# Mutating a minibinder against a SWIM-type domain protein

The target is a SWIM-type domain-containing protein from Euthyneura, possibly just one domain of it: MKTSEAAKKIEDTAEQLIAEVKRSYSVNKQLSDDLLSTLSFFFQSSLLPALELVEKSSVCHVTSPSSRSLYQVIGASGTPYTCFPGLKYCSCPAYQFSVLRKDTHMMCKHVLALRLAEAMDKLKPLQVSDSEIASMISDMD

The starting binder has 82 residues: QEKKEESLRSRAFLLFAYENPEDPREHFKIMFERFKKLGIINPENILFVFKRYAEKKLGKGNPKLYKSFLSFVDKVFKKLRK

Backbone model:
């Protein structure tokens, strides 16, 4: 099996699991033990920190008056990390290290927290100025 | 009982700690049943999830156990496809 095919199957599994989080939470406002156990196994060391970030309301949907938006995850130290879940991008060192290693196509804890918060409708709205959001975007370079 | 308030993080921690036996084959069997019980994941994709697990957990530290575990995983999936 080609490496790109294996990566796609792993990514498909991640998407299926996150979709099940959304479905289960929308119906029951809960995640089953089977789903939590499977998430922990699949996402490994990223899951527990990601759940902590979601439960601390540290995952923000940032908007500005010009209707631009992005996502920020506030780390334990207060450091904001800008994330784009569709691009599997995060401005944190763990994302940079994982991409360079190419070693599982795993989301960093910040992207995972963002995906879970979105799936469970737990994003915190945060409005900033147009200049602030432009600065956040340019810092991603 | 009536509380959902034990955090998702705490529940996940306890489940992972409980379901992390020292024997990788036992760990595989437990998690394979969890994936099957959910019923939402393509079975062939589950195979690649377990191969990734084996590489990450075993591959660098214990190459013999890694190869033995991969052989075991392939054997289980061969039976599943029957």
């Amino acid at each position: 099996m080609k490496t790109s095919e294996a990566a796609k199957k792993i990514e498909d599994t991640a998407e299926q699991l996150i979709a099940e989080v959304k479905r289960s939470y929308s119906v029951n406002k809960q995640l089953s033990d089977d789903l939590l156990s499977t998430l922990s196994f699949f996402f490994q060391s990223s899951l527990l920190p990601a759940l902590e970030l979601v439960e601390k309301s540290s995952v923000c949907h940032v908007t500005s008056p010009s209707s631009r938006s992005l996502y920020q995850v506030i780390g334990a130290s207060g450091t904001p990390y800008t994330c784009f879940p569709g691009l599997k991008y995060c401005s944190c060192p763990a994302y940079q290290f994982s991409v360079l290693r190419k070693d599982t196509h795993m989301m960093c804890k910040h992207v995972l927290a963002l995906r879970l918060a979105e799936a469970m409708d737990k994003l915190k709205p945060l409005q900033v100025s147009d200049s602030e959001i432009a600065s956040m975007i340019s810092d991603m370079d | 009982q009536e509380k959902k308030e034990e955090s998702l993080r705490s529940r996940a921690f306890l489940l992972f700690a409980y379901e992390n036996p020292e024997d990788p084959r036992e760990h595989f069997k437990i998690m394979f049943e969890r994936f099957k019980k959910l019923g939402i994941i393509n079975p062939e994709n589950i195979l690649f999830v377990f191969k990734r697990y084996a590489e990450k957990k075993l591959g660098k530290g214990n190459p013999k156990l890694y190869k033995s575990f991969l052989s075991f995983v392939d054997k289980v999936f061969k039976k599943l496809r029957k």

The site is mostly helical. Binder helix 1 lies against target Leu36, Leu48 and Leu51, helix 2 against Asp34, Thr38 and Phe41, and helix 3 against Lys9, Ile10, Thr13, Phe41 and Phe42.

All structures and binding changes here are computed, and none comes from the lab. Each mutant is made from the best design so far and compared with it, and its mutations are kept only where stated. Mutated residues always belong to the binder.

## L8R and N45S

Leu8 packs against target Leu31, Leu36, Leu51 and Met120, and Asn45 against target Lys9. Is this mutant predicted to out-bind the starting design?

Result: No, it falls far short. The pose shifts and Arg8 has no steady contact, though Ser45 hydrogen-bonds to target Thr13. A charge probably suits the hydrophobic pocket poorly, but either mutation could contribute.

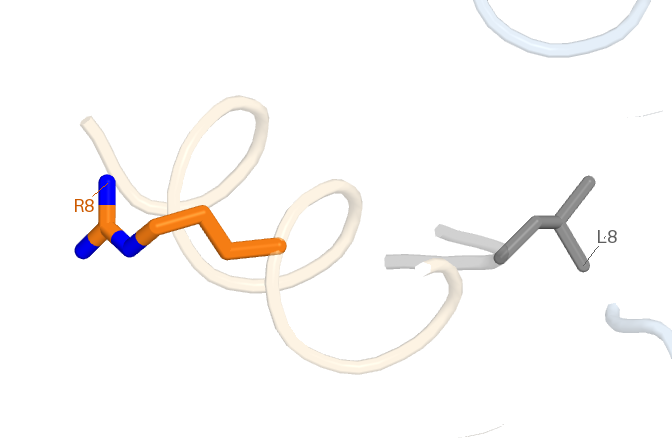
L8R with the old binder overlaid on the new pose, old side chain gray and new orange; target residues, blue in close-ups, are too distant to appear. The close-ups each come from a single predicted structure, whose polar contacts are dashed; the description keeps to bonds found in a majority of the models.

## K37S and F50H

Lys37 forms a salt bridge with target Asp34, and Phe50 rests on target Phe41. Would these mutations hurt the predicted grip?

Result: Yes, they would weaken it. Ser37 hardly reaches Asp34, while His50 still meets Phe41. The lost charge pair or the more polar ring could be responsible.

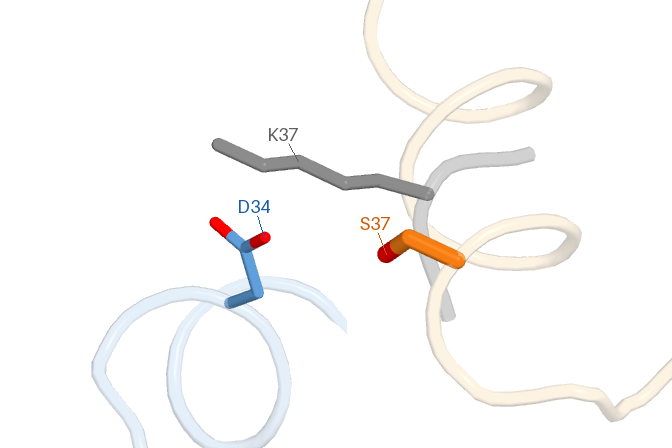
K37S beside target Asp34.

## F13N and N45P

Phe13 lies against target Leu48, and Asn45 against target Lys9. Which way does predicted binding move?

Result: Downward. Asn13 keeps its partner and Pro45 meets target Lys9, Ile10 and Thr13, but binder Phe48, Val49 and Arg52 each lose a contact. Proline may disturb helix 3, though its effect is not isolated.

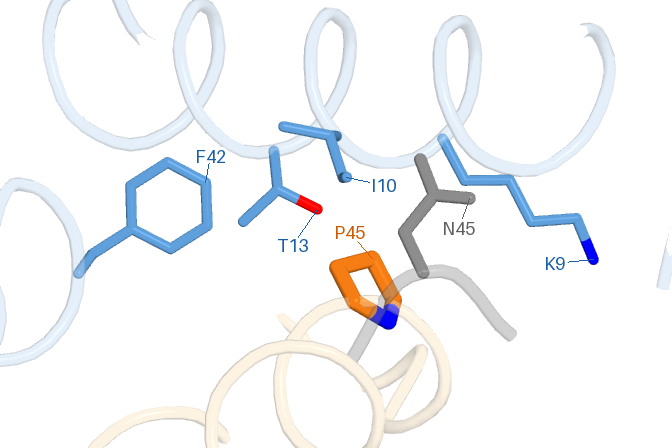
N45P near target Lys9, Ile10, Thr13 and Phe42, with the old binder overlaid on the new pose.

## I46L

Ile46, in helix 3, has no steady target contact. Is I46L bad news for predicted binding?

Result: No, it is good news, and this becomes the best design so far. Leu46 only grazes target Thr13, and binder Lys37 loses its salt bridge, so contacts do not explain the gain. Leucine's greater preference for helices may help.

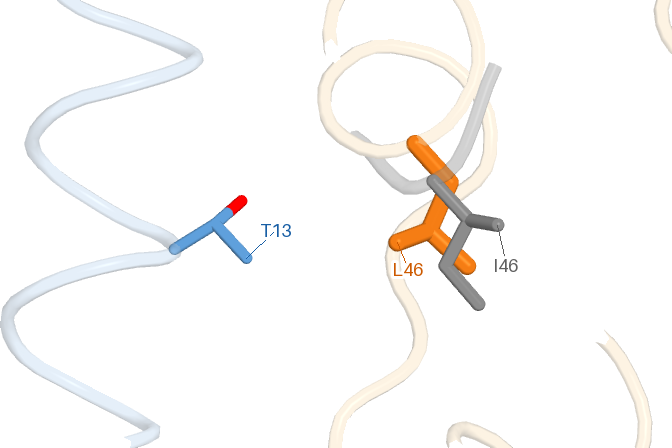
I46L beside target Thr13.

## S7T

Ser7, in a loop, brushes target Glu55. Can S7T bind more tightly in the prediction?

Result: No, it ties. Thr7 packs against Glu55, but an extra methyl group at this edge seems to add little.

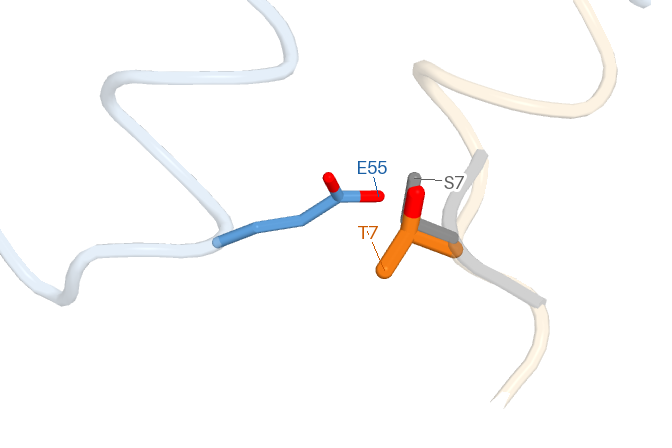
S7T beside target Glu55.

## R34M and F50M

Arg34 forms a salt bridge with target Asp34 and touches target Ser37, while Phe50 sits on target Phe41. Would this pair loosen the modelled grip?

Result: Yes, greatly. Met34 packs against target Asp34, Leu35 and Thr38 without a charge pair. Met50 has no steady contact, and binder Phe35 also leaves Phe41. Thinner aromatic packing is a plausible cause, though the mutations are not separated.

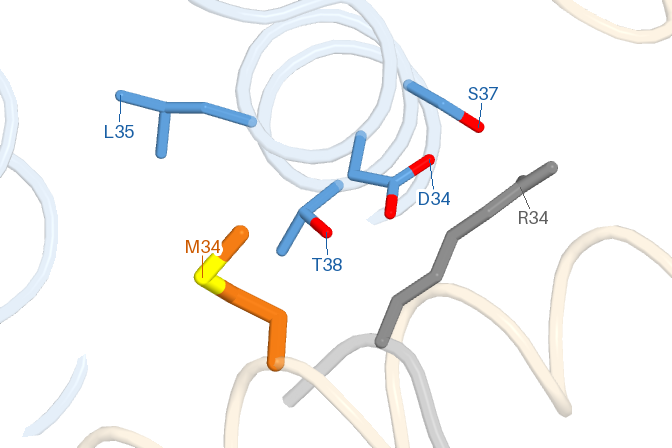
R34M among target Asp34, Leu35, Ser37 and Thr38.

## R11L

Arg11 forms a salt bridge with target Asp33, hydrogen-bonds to the backbone of target Leu31 and packs on target Leu36. Where does R11L take predicted binding?

Result: Downward. Leu11 retains only the Leu36 contact. The loss likely reflects the two polar interactions that a hydrocarbon side chain cannot make.

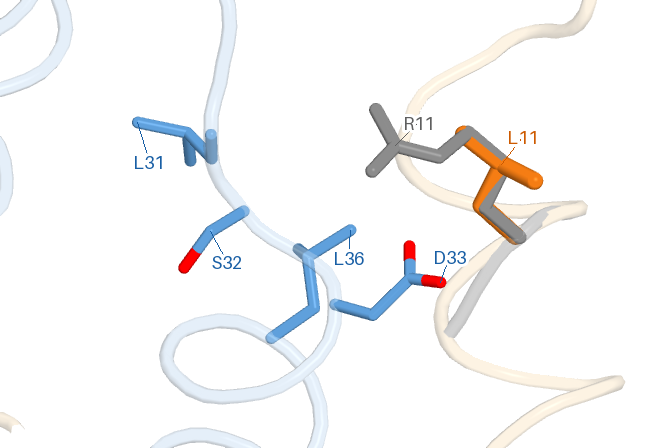
R11L near target Leu31, Ser32, Asp33 and Leu36.

## Y53L

Tyr53 lies against target Phe41. Is Y53L expected to be bad for binding?

Result: Yes, it is. Leu53 still touches Phe41 and also reaches target Gln44, but a branched side chain probably fits Phe41 less well than a flat ring.

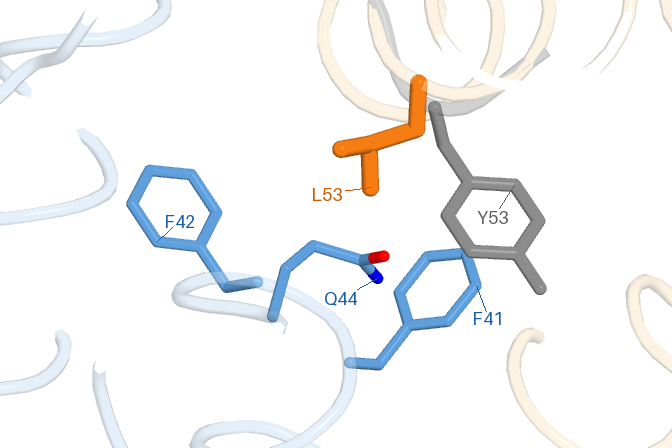
Y53L near target Phe41, Phe42 and Gln44.

## F13A

Phe13 contacts target Leu48. Does the prediction put F13A ahead of the best design so far?

Result: No, they are level. Ala13 still meets Leu48, so the ring appears dispensable. This also casts suspicion on proline in the earlier F13N and N45P mutant.

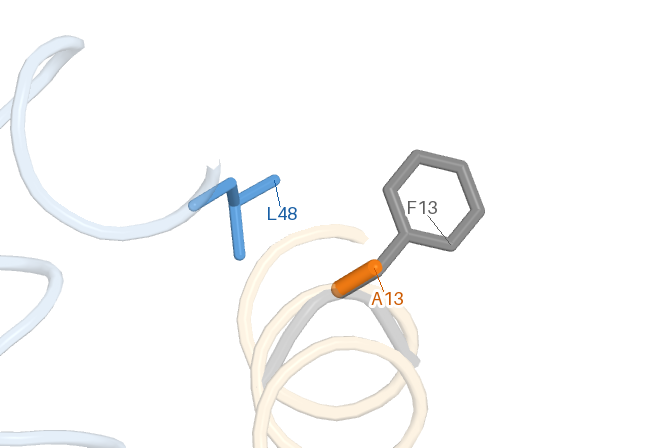
F13A beside target Leu48.

## R34S and Y53F

Arg34 pairs with target Asp34 and touches target Ser37, and Tyr53 contacts target Phe41. Would these mutations weaken predicted binding?

Result: No, it should hold steady. Ser34 makes only glancing contacts, while Phe53 stays on Phe41. Neither this salt bridge nor the tyrosine hydroxyl seems essential, which points toward F50M in the earlier R34M and F50M mutant.

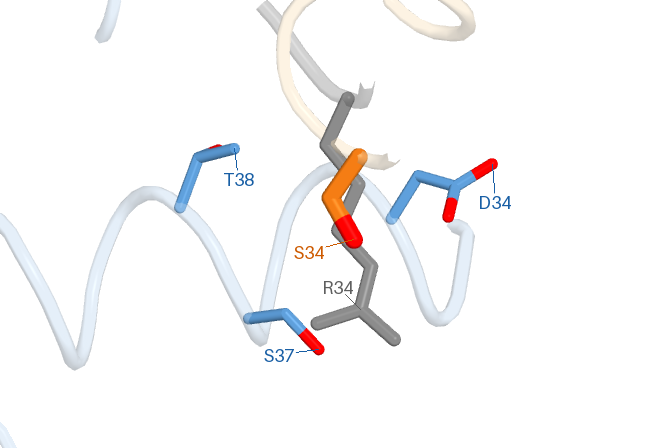
R34S near target Asp34, Ser37 and Thr38.

## R9G and A12L

Arg9 packs on target Leu48, forms a salt bridge with target Glu52 and makes a backbone hydrogen bond to target Glu55. Ala12 skims target Leu36, Leu47, Leu48 and Leu51. Which direction does computed binding take?

Result: Downward. Gly9 keeps only faint contacts. Leu12 packs on Leu47 and Leu48, but binder Leu8, Phe13 and Glu19 each lose a contact. Leucine may crowd the interface, or glycine may loosen helix 1.

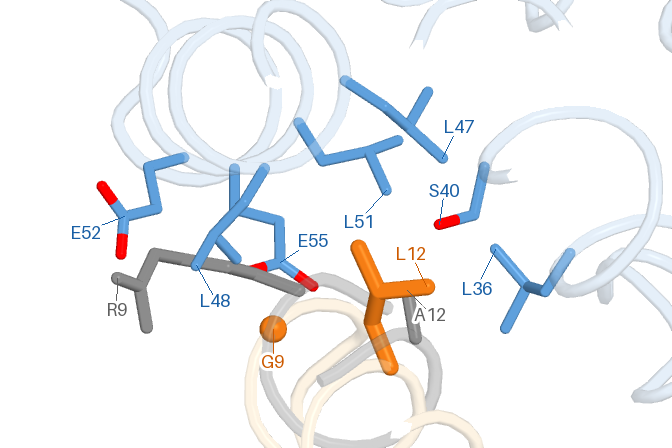
A12L and R9G near target Leu36, Leu47, Leu48, Leu51, Glu52 and Glu55.

## S7N and R9M

Ser7 grazes target Glu55, while Arg9 engages target Leu48, Glu52 and Glu55. Is this pair bad news for modelled binding?

Result: No, it is neither good nor bad. Asn7 has no steady partner, and Met9 only packs on Glu52. That salt bridge appears optional, though binder Lys37 regains its bridge to target Asp34 and might compensate.

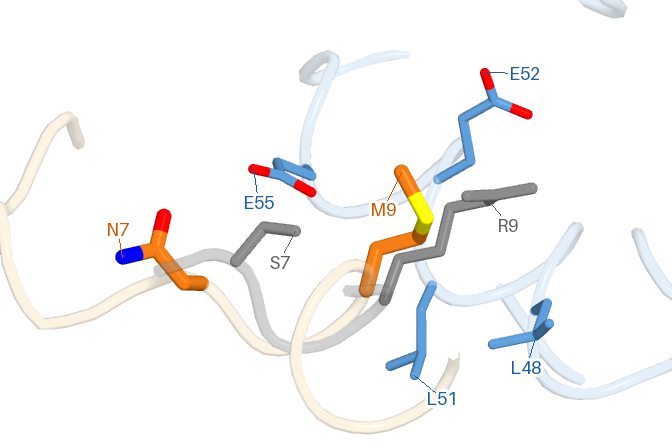
R9M and S7N near target Leu48, Leu51, Glu52 and Glu55.

## E44Y and N45L

Glu44 forms a salt bridge with target Lys9, which Asn45 also touches. Is this mutant expected to out-bind the best design so far?

Result: No, it falls far behind. Tyr44 packs on target Met1 and Lys9, Leu45 moves to target Thr13 and Phe42, and binder Phe48 loses Lys9. Two larger, more hydrophobic side chains may seat helix 3 poorly against this partly polar surface.

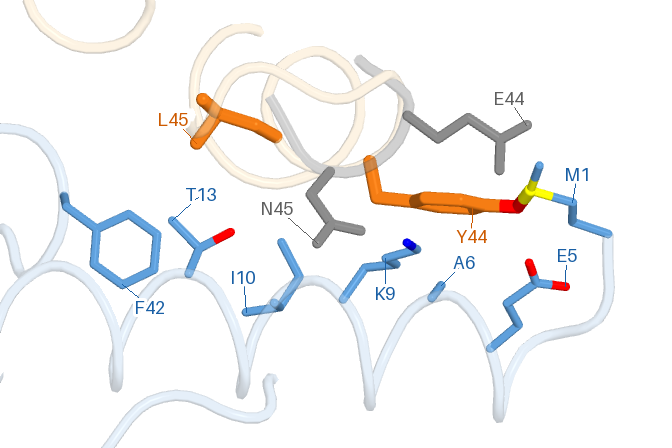
N45L and E44Y near target Met1, Lys9, Thr13 and Phe42, with the old binder overlaid on the new pose.

## K37R and F48A

Lys37 now only brushes target Asp34, and Phe48 packs against target Ala6 and Lys9. Would these mutations hurt the computed grip?

Result: No, they would improve it, and both join I46L in the best design so far. Arg37 forms a salt bridge with Asp34, and Ala48 meets target Lys9 and Ile10, although binder Glu44 loses its bridge to Lys9. Arginine's reach, a closer fit for helix 3, or both may account for the gain.

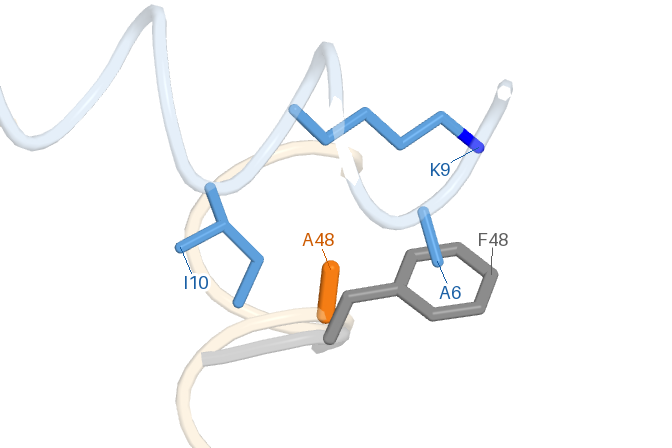
F48A near target Ala6, Lys9 and Ile10.

## E44D and K57H

Glu44 rests against target Lys9, and Lys57 has no steady partner. Which way does predicted binding go?

Result: Nowhere; it stays flat. Asp44 keeps both the charge and the Lys9 contact, while His57 just grazes target Gln44, so little changes at the interface.

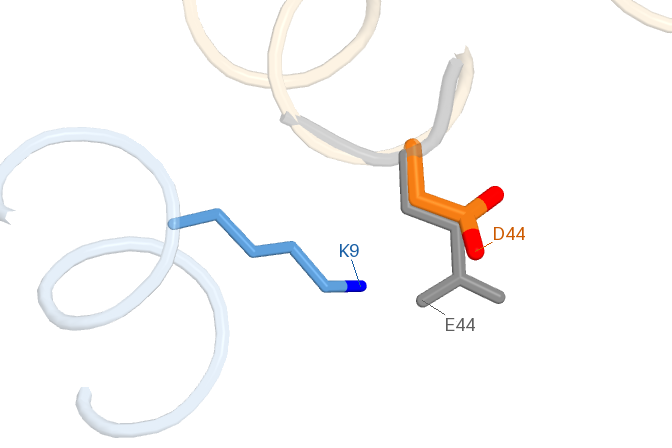
E44D beside target Lys9.

## K3L and L15F

Lys3 has no lasting target contact, and Leu15 lies on target Asp33 and Leu36. Do these mutations spell trouble for predicted binding?

Result: No, they make little difference. Leu3 remains unengaged, and Phe15 adds target Ser37 to the existing contacts. There seems to be room for a ring, but no reward for it.

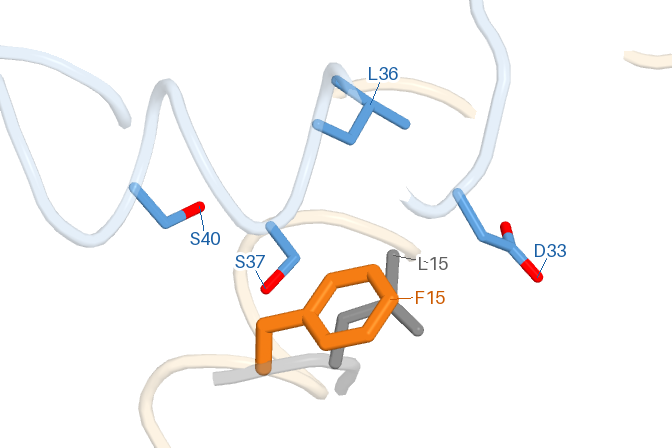
L15F near target Asp33, Leu36, Ser37 and Ser40.

## N45Y and A48G

Asn45 touches target Lys9, and Ala48 packs on target Lys9 and Ile10. Can this mutant beat the best design so far in predicted binding?

Result: No, it falls far short. Tyr45 keeps Lys9 and hydrogen-bonds to target Asp12, while Gly48 scarcely reaches Ile10. Glycine removes packing and may destabilize the helix. Alternatively, position 45 may need asparagine, since smaller and larger replacements alike accompany losses.

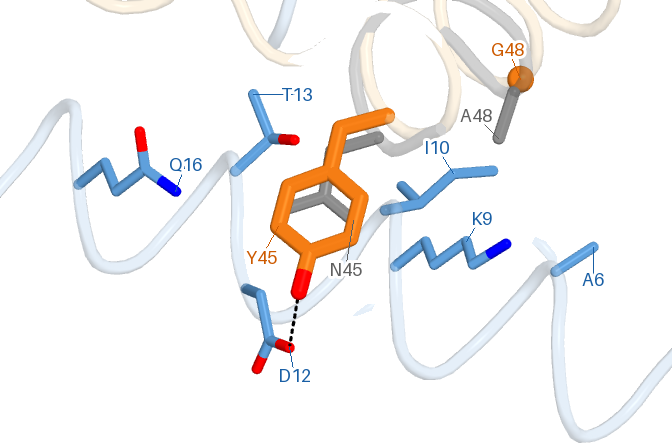
N45Y and A48G near target Lys9, Ile10, Asp12 and Thr13.

## R9P and E44D

Arg9 packs on target Leu48 and pairs with target Glu52, and Glu44 touches target Lys9. Would this pair weaken the modelled grip?

Result: No, it should hold steady. Pro9 packs against target Leu51, Glu52 and Glu55, and Asp44 stays on Lys9, though binder Leu8 loses its backbone hydrogen bond to Glu55. Proline is probably tolerated because it sits in the helix's first turn.

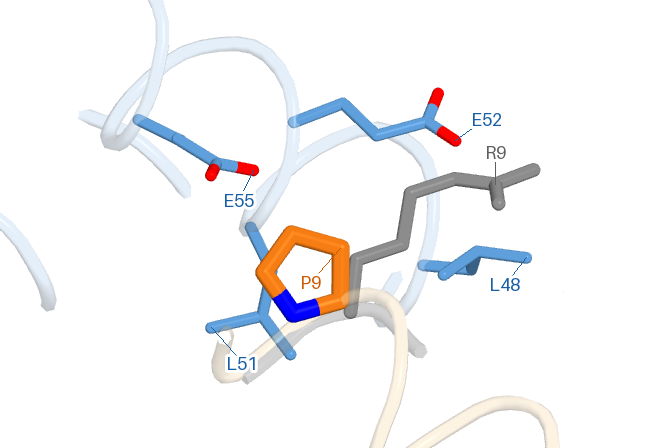
R9P near target Leu48, Leu51, Glu52 and Glu55.

## K57H

Lys57, in helix 3, makes no steady target contact. Which way does K57H alone move predicted binding?

Result: Neither way. His57 hydrogen-bonds to target Gln44, but such a peripheral bond may be worth little more than bonds to water.

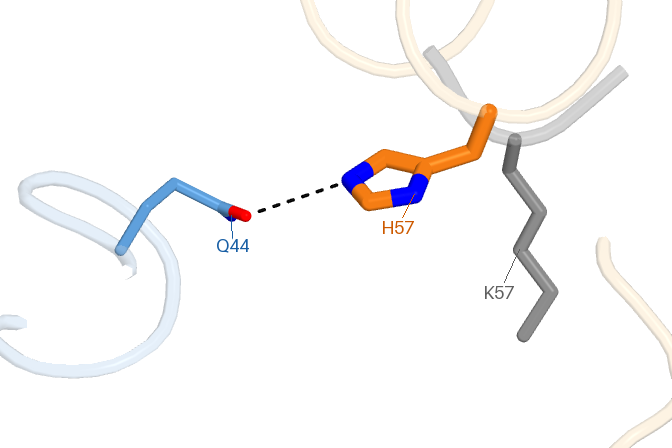
K57H beside target Gln44.

## The best design

The best design overall carries K37R, I46L and F48A, and is predicted to bind far better than the start, with a confidently modelled interface: QEKKEESLRSRAFLLFAYENPEDPREHFKIMFERFKRLGIINPENLLAVFKRYAEKKLGKGNPKLYKSFLSFVDKVFKKLRK

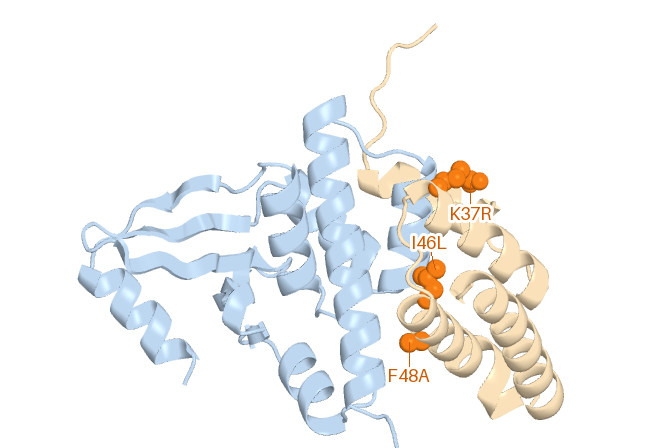
The final complex, with the target pale blue, the binder pale orange and the side chains that differ from the start as orange spheres.

## What this target wants from a binder

On binder helix 1, the predictions favor a hydrophobic Leu8 in the pocket formed by target Leu31, Leu36, Leu51 and Met120, and Arg11 to engage target Asp33 and the Leu31 backbone. Around target Phe41 they favor aromatic rings: Phe50, and tyrosine or phenylalanine at 53. Helix 3 fares best with Asn45, Leu46 and a small Ala48, the last tested together with Arg37, which pairs with target Asp34.

Binder positions 7, 9, 13, 15, 34, 44 and 57 each accept some change, and extra contacts there bring no predicted gain. The predictions argue against an uncharged leucine at 11 or a nonaromatic leucine at 53. On evidence from paired mutations only, they also discourage charge at 8, bulk at 12, glycine at 9 or 48, and replacing Asn45 or Phe50.